The target is glucose-1-phosphate thymidylyltransferase, possibly a single domain of it: MHESATIEPSVHIIGPAYIGPCAVIRHGAYIREFSWICGGALVGHASETKHSILLPGAKAPHFNYVGDSVLGPDVNLGAGVKLSNLRNDGGEVHTRIGGERVATGLRKFGAILGEGCQLGCNAVTNPGVVLGAECMVMPNTTVTGVHSSNSTIR

The starting binder is a nanobody: QVQLVESGGGLVQPGGSLRLSCAASGSILRYYVRGWYRQAPGKQRELVAHILFNGLLLYADSVKGRFTISRDNAKNTVYLQMNSLKPEDTAVYYCNEQDVRDWLRNILGGRGYASWGQGTQVTVSS

A model of the two together, with the target as the first chain:
Amino acid sequence: MHESATIEPSVHIIGPAYIGPCAVIRHGAYIREFSWICGGALVGHASETKHSILLPGAKAPHFNYVGDSVLGPDVNLGAGVKLSNLRNDGGEVHTRIGGERVATGLRKFGAILGEGCQLGCNAVTNPGVVLGAECMVMPNTTVTGVHSSNSTIR
Amino acid sequence: QVQLVESGGGLVQPGGSLRLSCAASGSILRYYVRGWYRQAPGKQRELVAHILFNGLLLYADSVKGRFTISRDNAKNTVYLQMNSLKPEDTAVYYCNEQDVRDWLRNILGGRGYASWGQGTQVTVSS
Repeated sequence: MHESATIEPSVHIIGPAYIGPCAVIRHGAYIREFSWICGGALVGHASETKHSILLPGAKAPHFNYVGDSVLGPDVNLGAGVKLSNLRNDGGEVHTRIGGERVATGLRKFGAILGEGCQLGCNAVTNPGVVLGAECMVMPNTTVTGVHSSNSTIR
Repeated sequence: QVQLVESGGGLVQPGGSLRLSCAASGSILRYYVRGWYRQAPGKQRELVAHILFNGLLLYADSVKGRFTISRDNAKNTVYLQMNSLKPEDTAVYYCNEQDVRDWLRNILGGRGYASWGQGTQVTVSS
């Protein structure tokens, strides 16, 4: 934990976890194992992170679940956004990397969100979602699959 | 610049096992992705596995269940345990390191920087 980080009351941190310089962890956040909250990132009220990377400036500010995911720089999750990391059928999560289908090796894997993505309140991403840079997800939308940079998903 | 040195390649019979190592030295990235790639003769280099600095793992479907990527942070070394080897696993295996931002660019079709090792030959034949 970096000494310049701000940790509000009622935050619970389960190690191992990394909280970088000037990161902000607000009241009621739950930081679970293998979370990497990079410099200037924010995990806000009642948000939960688990085995995830929040790159600099990424924000999960209100009532978010971020599991087994990577949030690119300056990604913003609207209130209530949840990044689902477990398929309903219990099957292994797959995604695409550079056009190739890849296996995660585990039954849990969330989303990879490119830099600058803006997800509207109460949006949900299904396991294995990849968003390119600067995507916009409209509120209350269920996202599936891989989307190129600068897409609007509604 | 990071320096990456692969080792552990060799000749093995079908069904056999090998363990590859990738030792990193020099300017090691804090927010890294380490990966194993392979290139068979006449084919393009393909992803085998990634490990992100926080332990997240990705595997190509063709090696899932047979290969395991792991690391020893104290030695700055990433491993690839290859079990149940098949003739089609024959290739030169390379490790690389990318800053996670470059990795994001690369997986989205852009151009990100990566540092590469020299490669180690794996040959699976009866």

Residues are numbered sequentially along each chain, without an antibody numbering scheme. All structures and outcomes here are computed; none has been measured.

The site is a largely nonpolar spread of strands and loops. The binder's CDR1 meets target Tyr18 and Cys38, CDR2 runs from target Trp36 and Ile53 to Phe109, and CDR3 covers target Leu55, Pro73, Ile97 and Ile112. Framework residues Asp61 and Lys64 form salt bridges with target Arg101 and Glu92.

## Trial 1: positions 59 and 104

Tyr59Phe+Leu104Ser ranks lower than the starting design, which remains the running best. Tyr59 makes a backbone hydrogen bond with target Ala103, while Leu104 grazes a nonpolar patch around target Val70. Phenylalanine could keep that bond, whereas serine gives up nonpolar bulk, but the variant has no reliable pose from which to assign the cause.

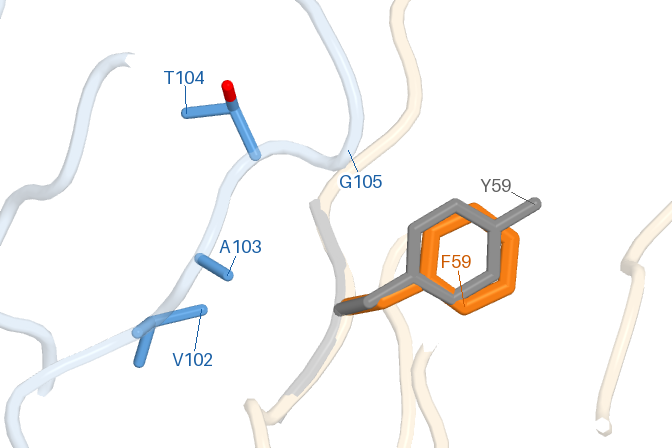
Tyr59Phe beside target Ala103 and Gly105, with the old side chain gray, the new one orange and target residues blue. These views use one predicted model apiece and draw its polar contacts as dashes; the text goes by what most predictions agree on, which may be fewer bonds.

## Trial 2: position 54

Asn54Met scores level with the running best and is not kept. Methionine preserves the backbone hydrogen bond to target His51 and the packing on Trp36, trading Ile53 for Ser52. The amide side chain appears dispensable at this stage.

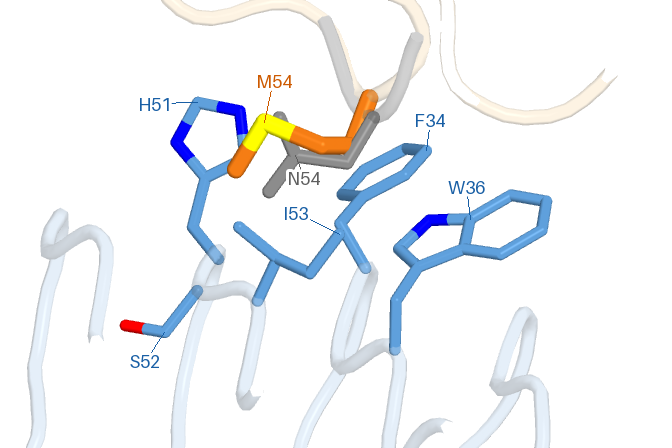
Asn54Met among target Trp36, His51, Ser52 and Ile53.

## Trial 3: positions 101 and 107

Arg101Tyr+Ile107Leu is a better predicted binder and becomes the running best. Binder Arg101 lies against target Pro73; tyrosine also covers Leu55 and Pro56, nonpolar partners suited to a ring. Leu107 retains the contact with target Ile97 and the backbone bond with Gly98, but leaves Ile112. Either replacement could supply the gain.

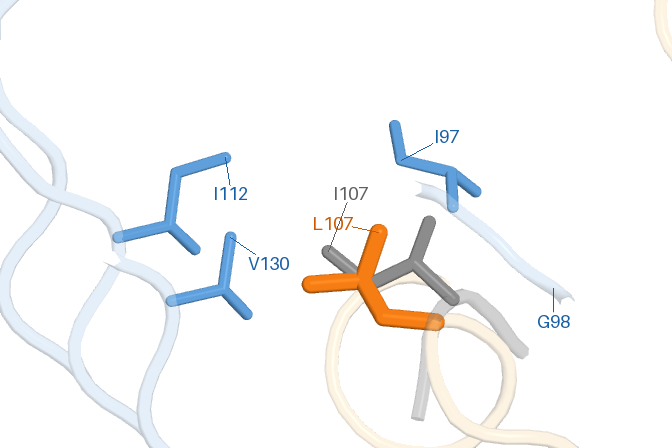
Ile107Leu near target Ile97, Gly98 and Ile112.

## Trial 4: position 54

Asn54Ile scores far below the running best. Asparagine rests on target Ile53 and bonds through its backbone to His51; with isoleucine, the binder cannot be placed confidently. Since methionine was tolerated earlier, branching next to the backbone is a likelier problem than nonpolar character.

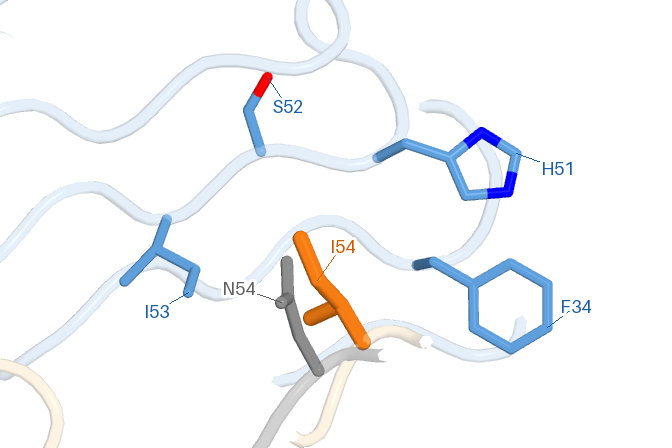
Asn54Ile beside target His51 and Ile53.

## Trial 5: position 54

Asn54Trp is strongly disfavored by the calculation and is discarded. Again no dependable pose emerges. A rigid indole may not fit against target His51 and Ile53, where asparagine or a flexible methionine can settle.

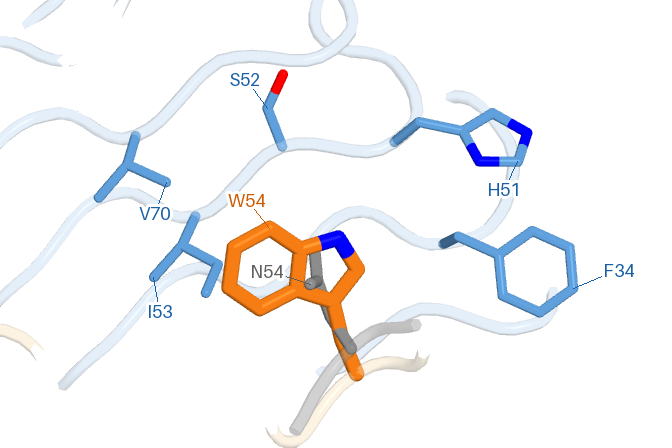
Asn54Trp near target Phe34, His51 and Ile53.

## Trial 6: positions 58 and 107

Leu58Ile+Leu107Arg ranks far lower than the running best. Both binder leucines touch target Ile97, and Leu58 also meets Phe109. The variant's pose is uncertain, but a charge on this hydrocarbon surface could be costly, as could the altered branching at 58.

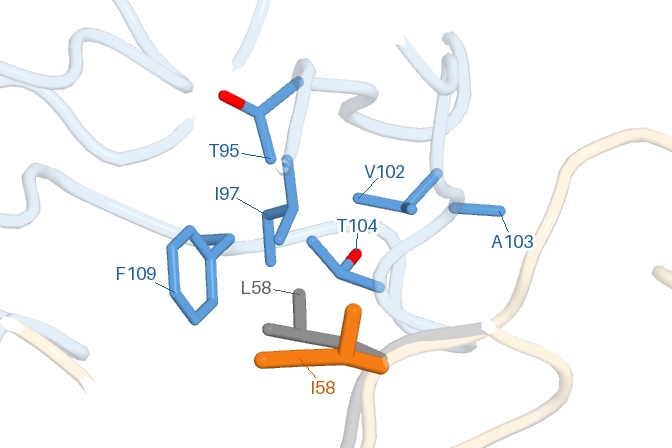
Leu58Ile near target Ile97 and Phe109, with the variant laid onto the earlier pose.

## Trial 7: position 31

Tyr31Glu is predicted to strengthen binding and is carried forward. Tyrosine packs against target Trp36 and Cys38. Glutamate leaves Cys38 but adds a hydrogen bond to Trp36, whose indole NH is a natural donor for a carboxylate. That bond, with new packing of binder Arg30 on the same tryptophan, plausibly explains the gain.

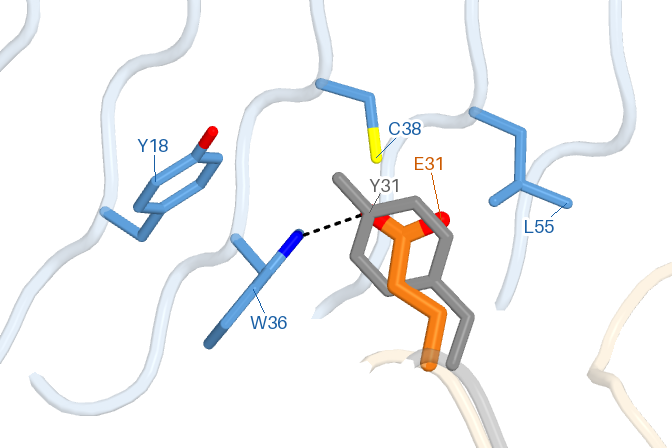
Tyr31Glu beside target Trp36 and Cys38.

## Trial 8: positions 53 and 106

Phe53Met+Asn106Arg scores above the running best and takes its place. Methionine covers target Trp36 and Ile53 as phenylalanine did, and neither residue at 106 has a lasting target contact. Binder Asn54 now packs on target Trp36 and hydrogen-bonds to the backbone of Phe34. A more pliable neighbor may allow this, though the replacements are not tested separately.

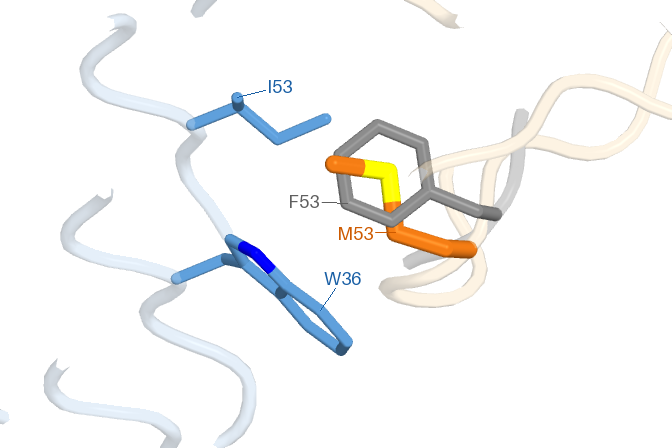
Phe53Met against target Trp36 and Ile53.

## Trial 9: positions 30 and 54

Arg30Tyr+Asn54Ser is a much poorer predicted binder and is dropped. Tyrosine keeps arginine's contacts with target Tyr18 and Trp36. The shorter serine holds on to target His51 and Ile53 but loses Trp36 and the bond to Phe34, making position 54 the likelier, though unproven, cause.

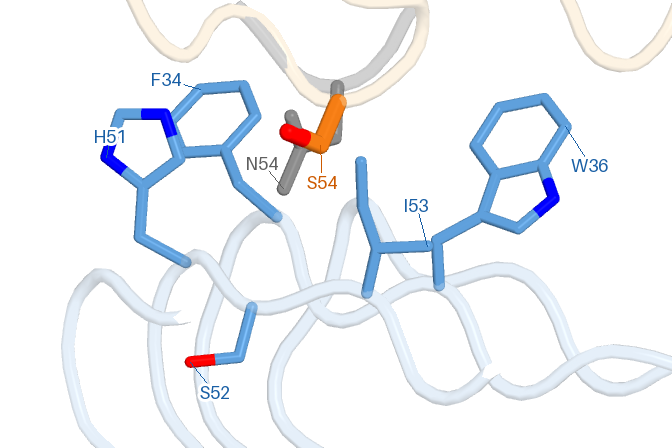
Asn54Ser among target Phe34, Trp36, His51 and Ile53.

## Trial 10: positions 30 and 56

The calculation disfavors Arg30Val+Leu56His, so the running best stands. Valine touches target Trp36 but no longer reaches Tyr18. Histidine stays on target Asp68 and Phe109, yet lacks leucine's packing and backbone bond with His51. Either loss could matter.

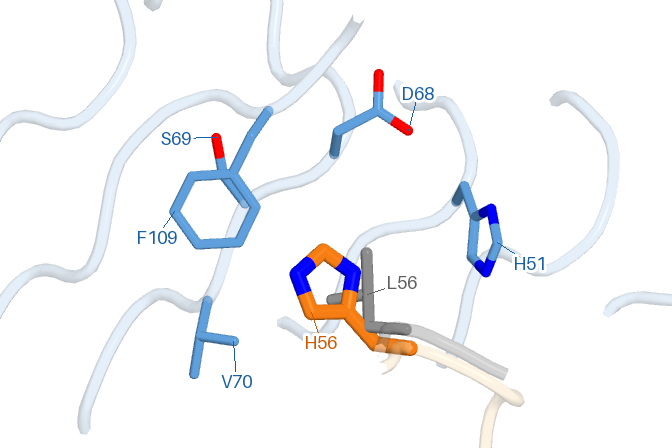
Leu56His near target His51, Asp68 and Phe109.

## Trial 11: positions 52 and 101

Leu52Phe+Tyr101Arg ranks higher and becomes the running best. Leucine touches only target Ile53, while the larger phenylalanine extends to Val70, which binder Leu104 now also packs against. The restored arginine meets target Pro73, by now tyrosine's only partner too. The contacts suggest that fuller nonpolar packing at 52 drives the gain.

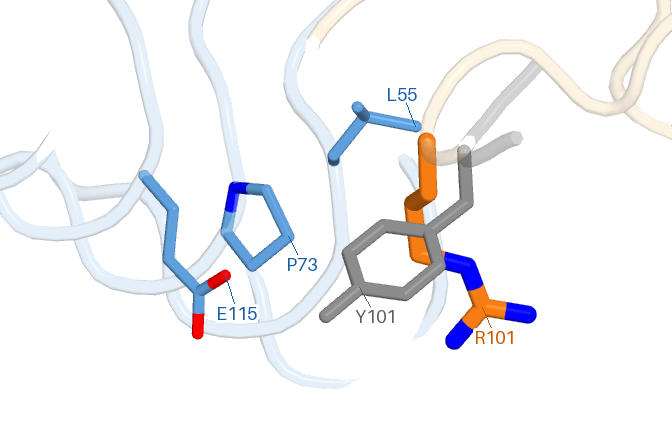
Tyr101Arg near target Leu55, Pro73 and Glu115.

## Trial 12: position 52

Phe52Ile is predicted to weaken binding and is not kept. Isoleucine retains target Ile53 but falls short of Val70, as leucine did. This isolated replacement supports the idea that the ring's reach matters.

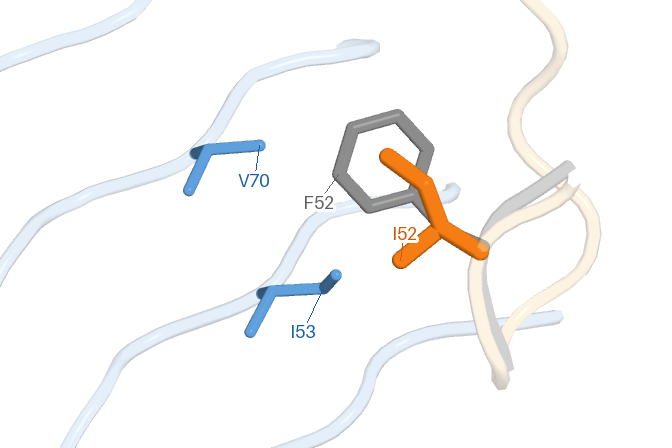
Phe52Ile beside target Ile53 and Val70.

## Trial 13: positions 54 and 55

Asn54Asp+Gly55Phe scores well below the running best, by a large margin. Gly55 only brushes target His51; phenylalanine spreads over Pro16, Ala17, Tyr18, Phe34 and Trp36 in a shifted pose. Aspartate, lacking the amide donor suited to the backbone of target Phe34, makes no stable contact. The new packing evidently fails to compensate for the disruption.

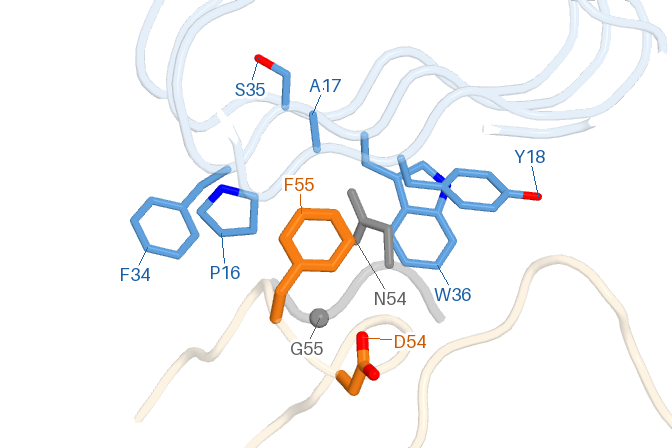
Asn54Asp+Gly55Phe near target Tyr18, Phe34 and Trp36, with the old binder laid onto the new pose.

## Trial 14: positions 54 and 56

Asn54Met+Leu56Tyr ranks far lower and is set aside. The binder shifts, both backbone bonds to target His51 vanish, and tyrosine lies on Phe34 and Thr104 instead of Asp68 and Phe109. Methionine touches target Phe34 and Trp36. Its earlier tolerance casts suspicion on the bulky tyrosine, but methionine now also forfeits the hydrogen bond to Phe34.

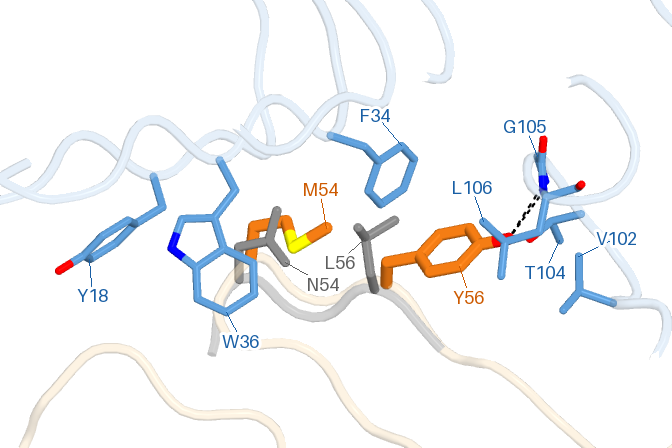
Asn54Met+Leu56Tyr near target Phe34, Trp36 and Thr104, with the old binder laid onto the new pose.

## Trial 15: positions 54 and 56

Asn54Lys+Leu56Ser is heavily disfavored relative to the running best. Both original residues hold CDR2 against target His51, and the variant yields no trustworthy pose. Adding a long, charged side chain while removing leucine's packing may undo that anchor.

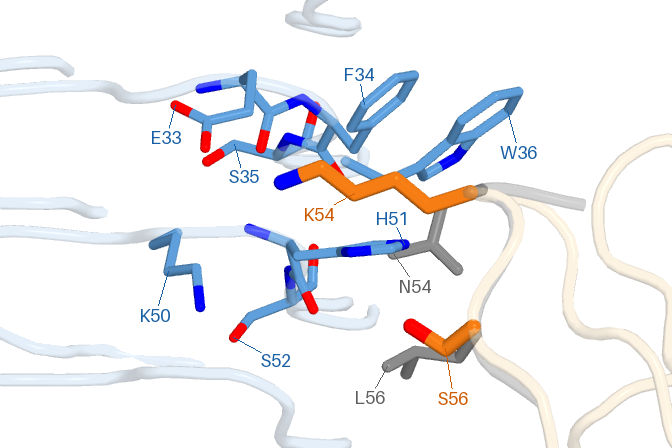
Asn54Lys+Leu56Ser near target Phe34 and His51, with the variant laid onto the earlier pose.

## Trial 16: positions 30 and 100

Arg30Leu+Val100Ile is a poorer predicted binder and is not adopted. Leucine keeps the contact with target Trp36, and isoleucine adds target Ile53 to valine's Leu55. However, binder Glu31 loses its bond to target Trp36, and Phe52 leaves Val70. The indirect losses seem to outweigh the added packing.

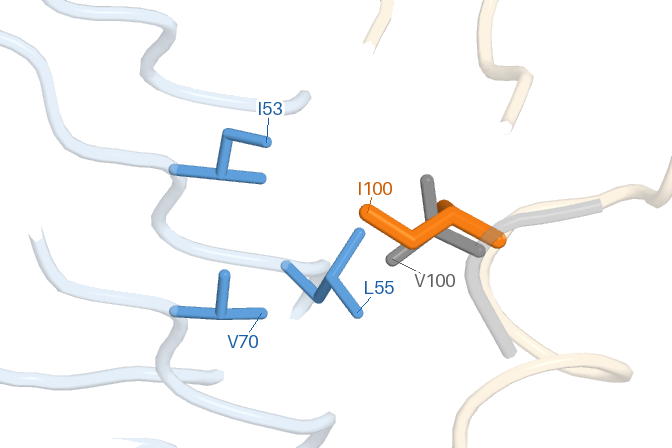
Val100Ile among target Ile53, Leu55 and Val70.

## The final design

The overall best comes from trial 11 and ranks far above the start, with a confidently predicted interface. It carries Tyr31Glu+Leu52Phe+Phe53Met+Asn106Arg+Ile107Leu.

Its sequence is: QVQLVESGGGLVQPGGSLRLSCAASGSILREYVRGWYRQAPGKQRELVAHIFMNGLLLYADSVKGRFTISRDNAKNTVYLQMNSLKPEDTAVYYCNEQDVRDWLRRLLGGRGYASWGQGTQVTVSS

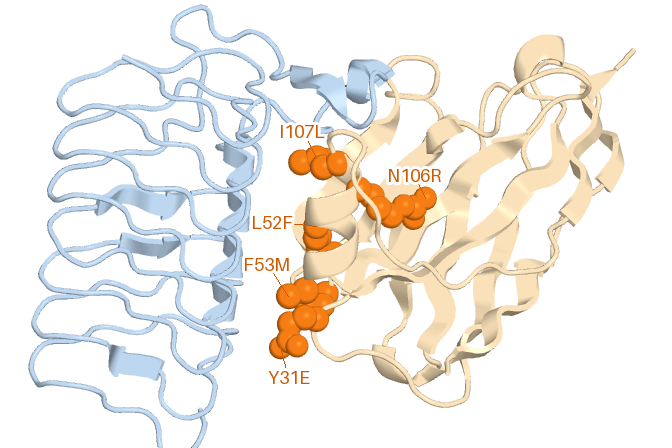
The final complex, with the target pale blue, the binder pale orange and side chains that differ from the start as orange spheres.

## What this target wants

The predictions favor a binder that surrounds target Trp36 and covers the neighboring nonpolar strands. That means a hydrogen-bond acceptor such as glutamate at binder position 31, a ring at 52 that spans target Ile53 and Val70, and nonpolar packing at 53. Asn54 and Leu56 anchor CDR2 at target His51, with the asparagine also bonding to the backbone of Phe34.

Elsewhere, the favored design keeps nonpolar side chains at 58, 100, 103, 104, 107 and 108, backbone bonds from 59 and 107 to target Ala103 and Gly98, and the salt bridges of Asp61 and Lys64.

The clearest things to avoid are isoleucine or tryptophan at 54 and isoleucine in place of Phe52. Replacing Arg30 or Leu56, enlarging Gly55 and placing a charge at 107 are also disfavored, though each is seen only alongside another replacement.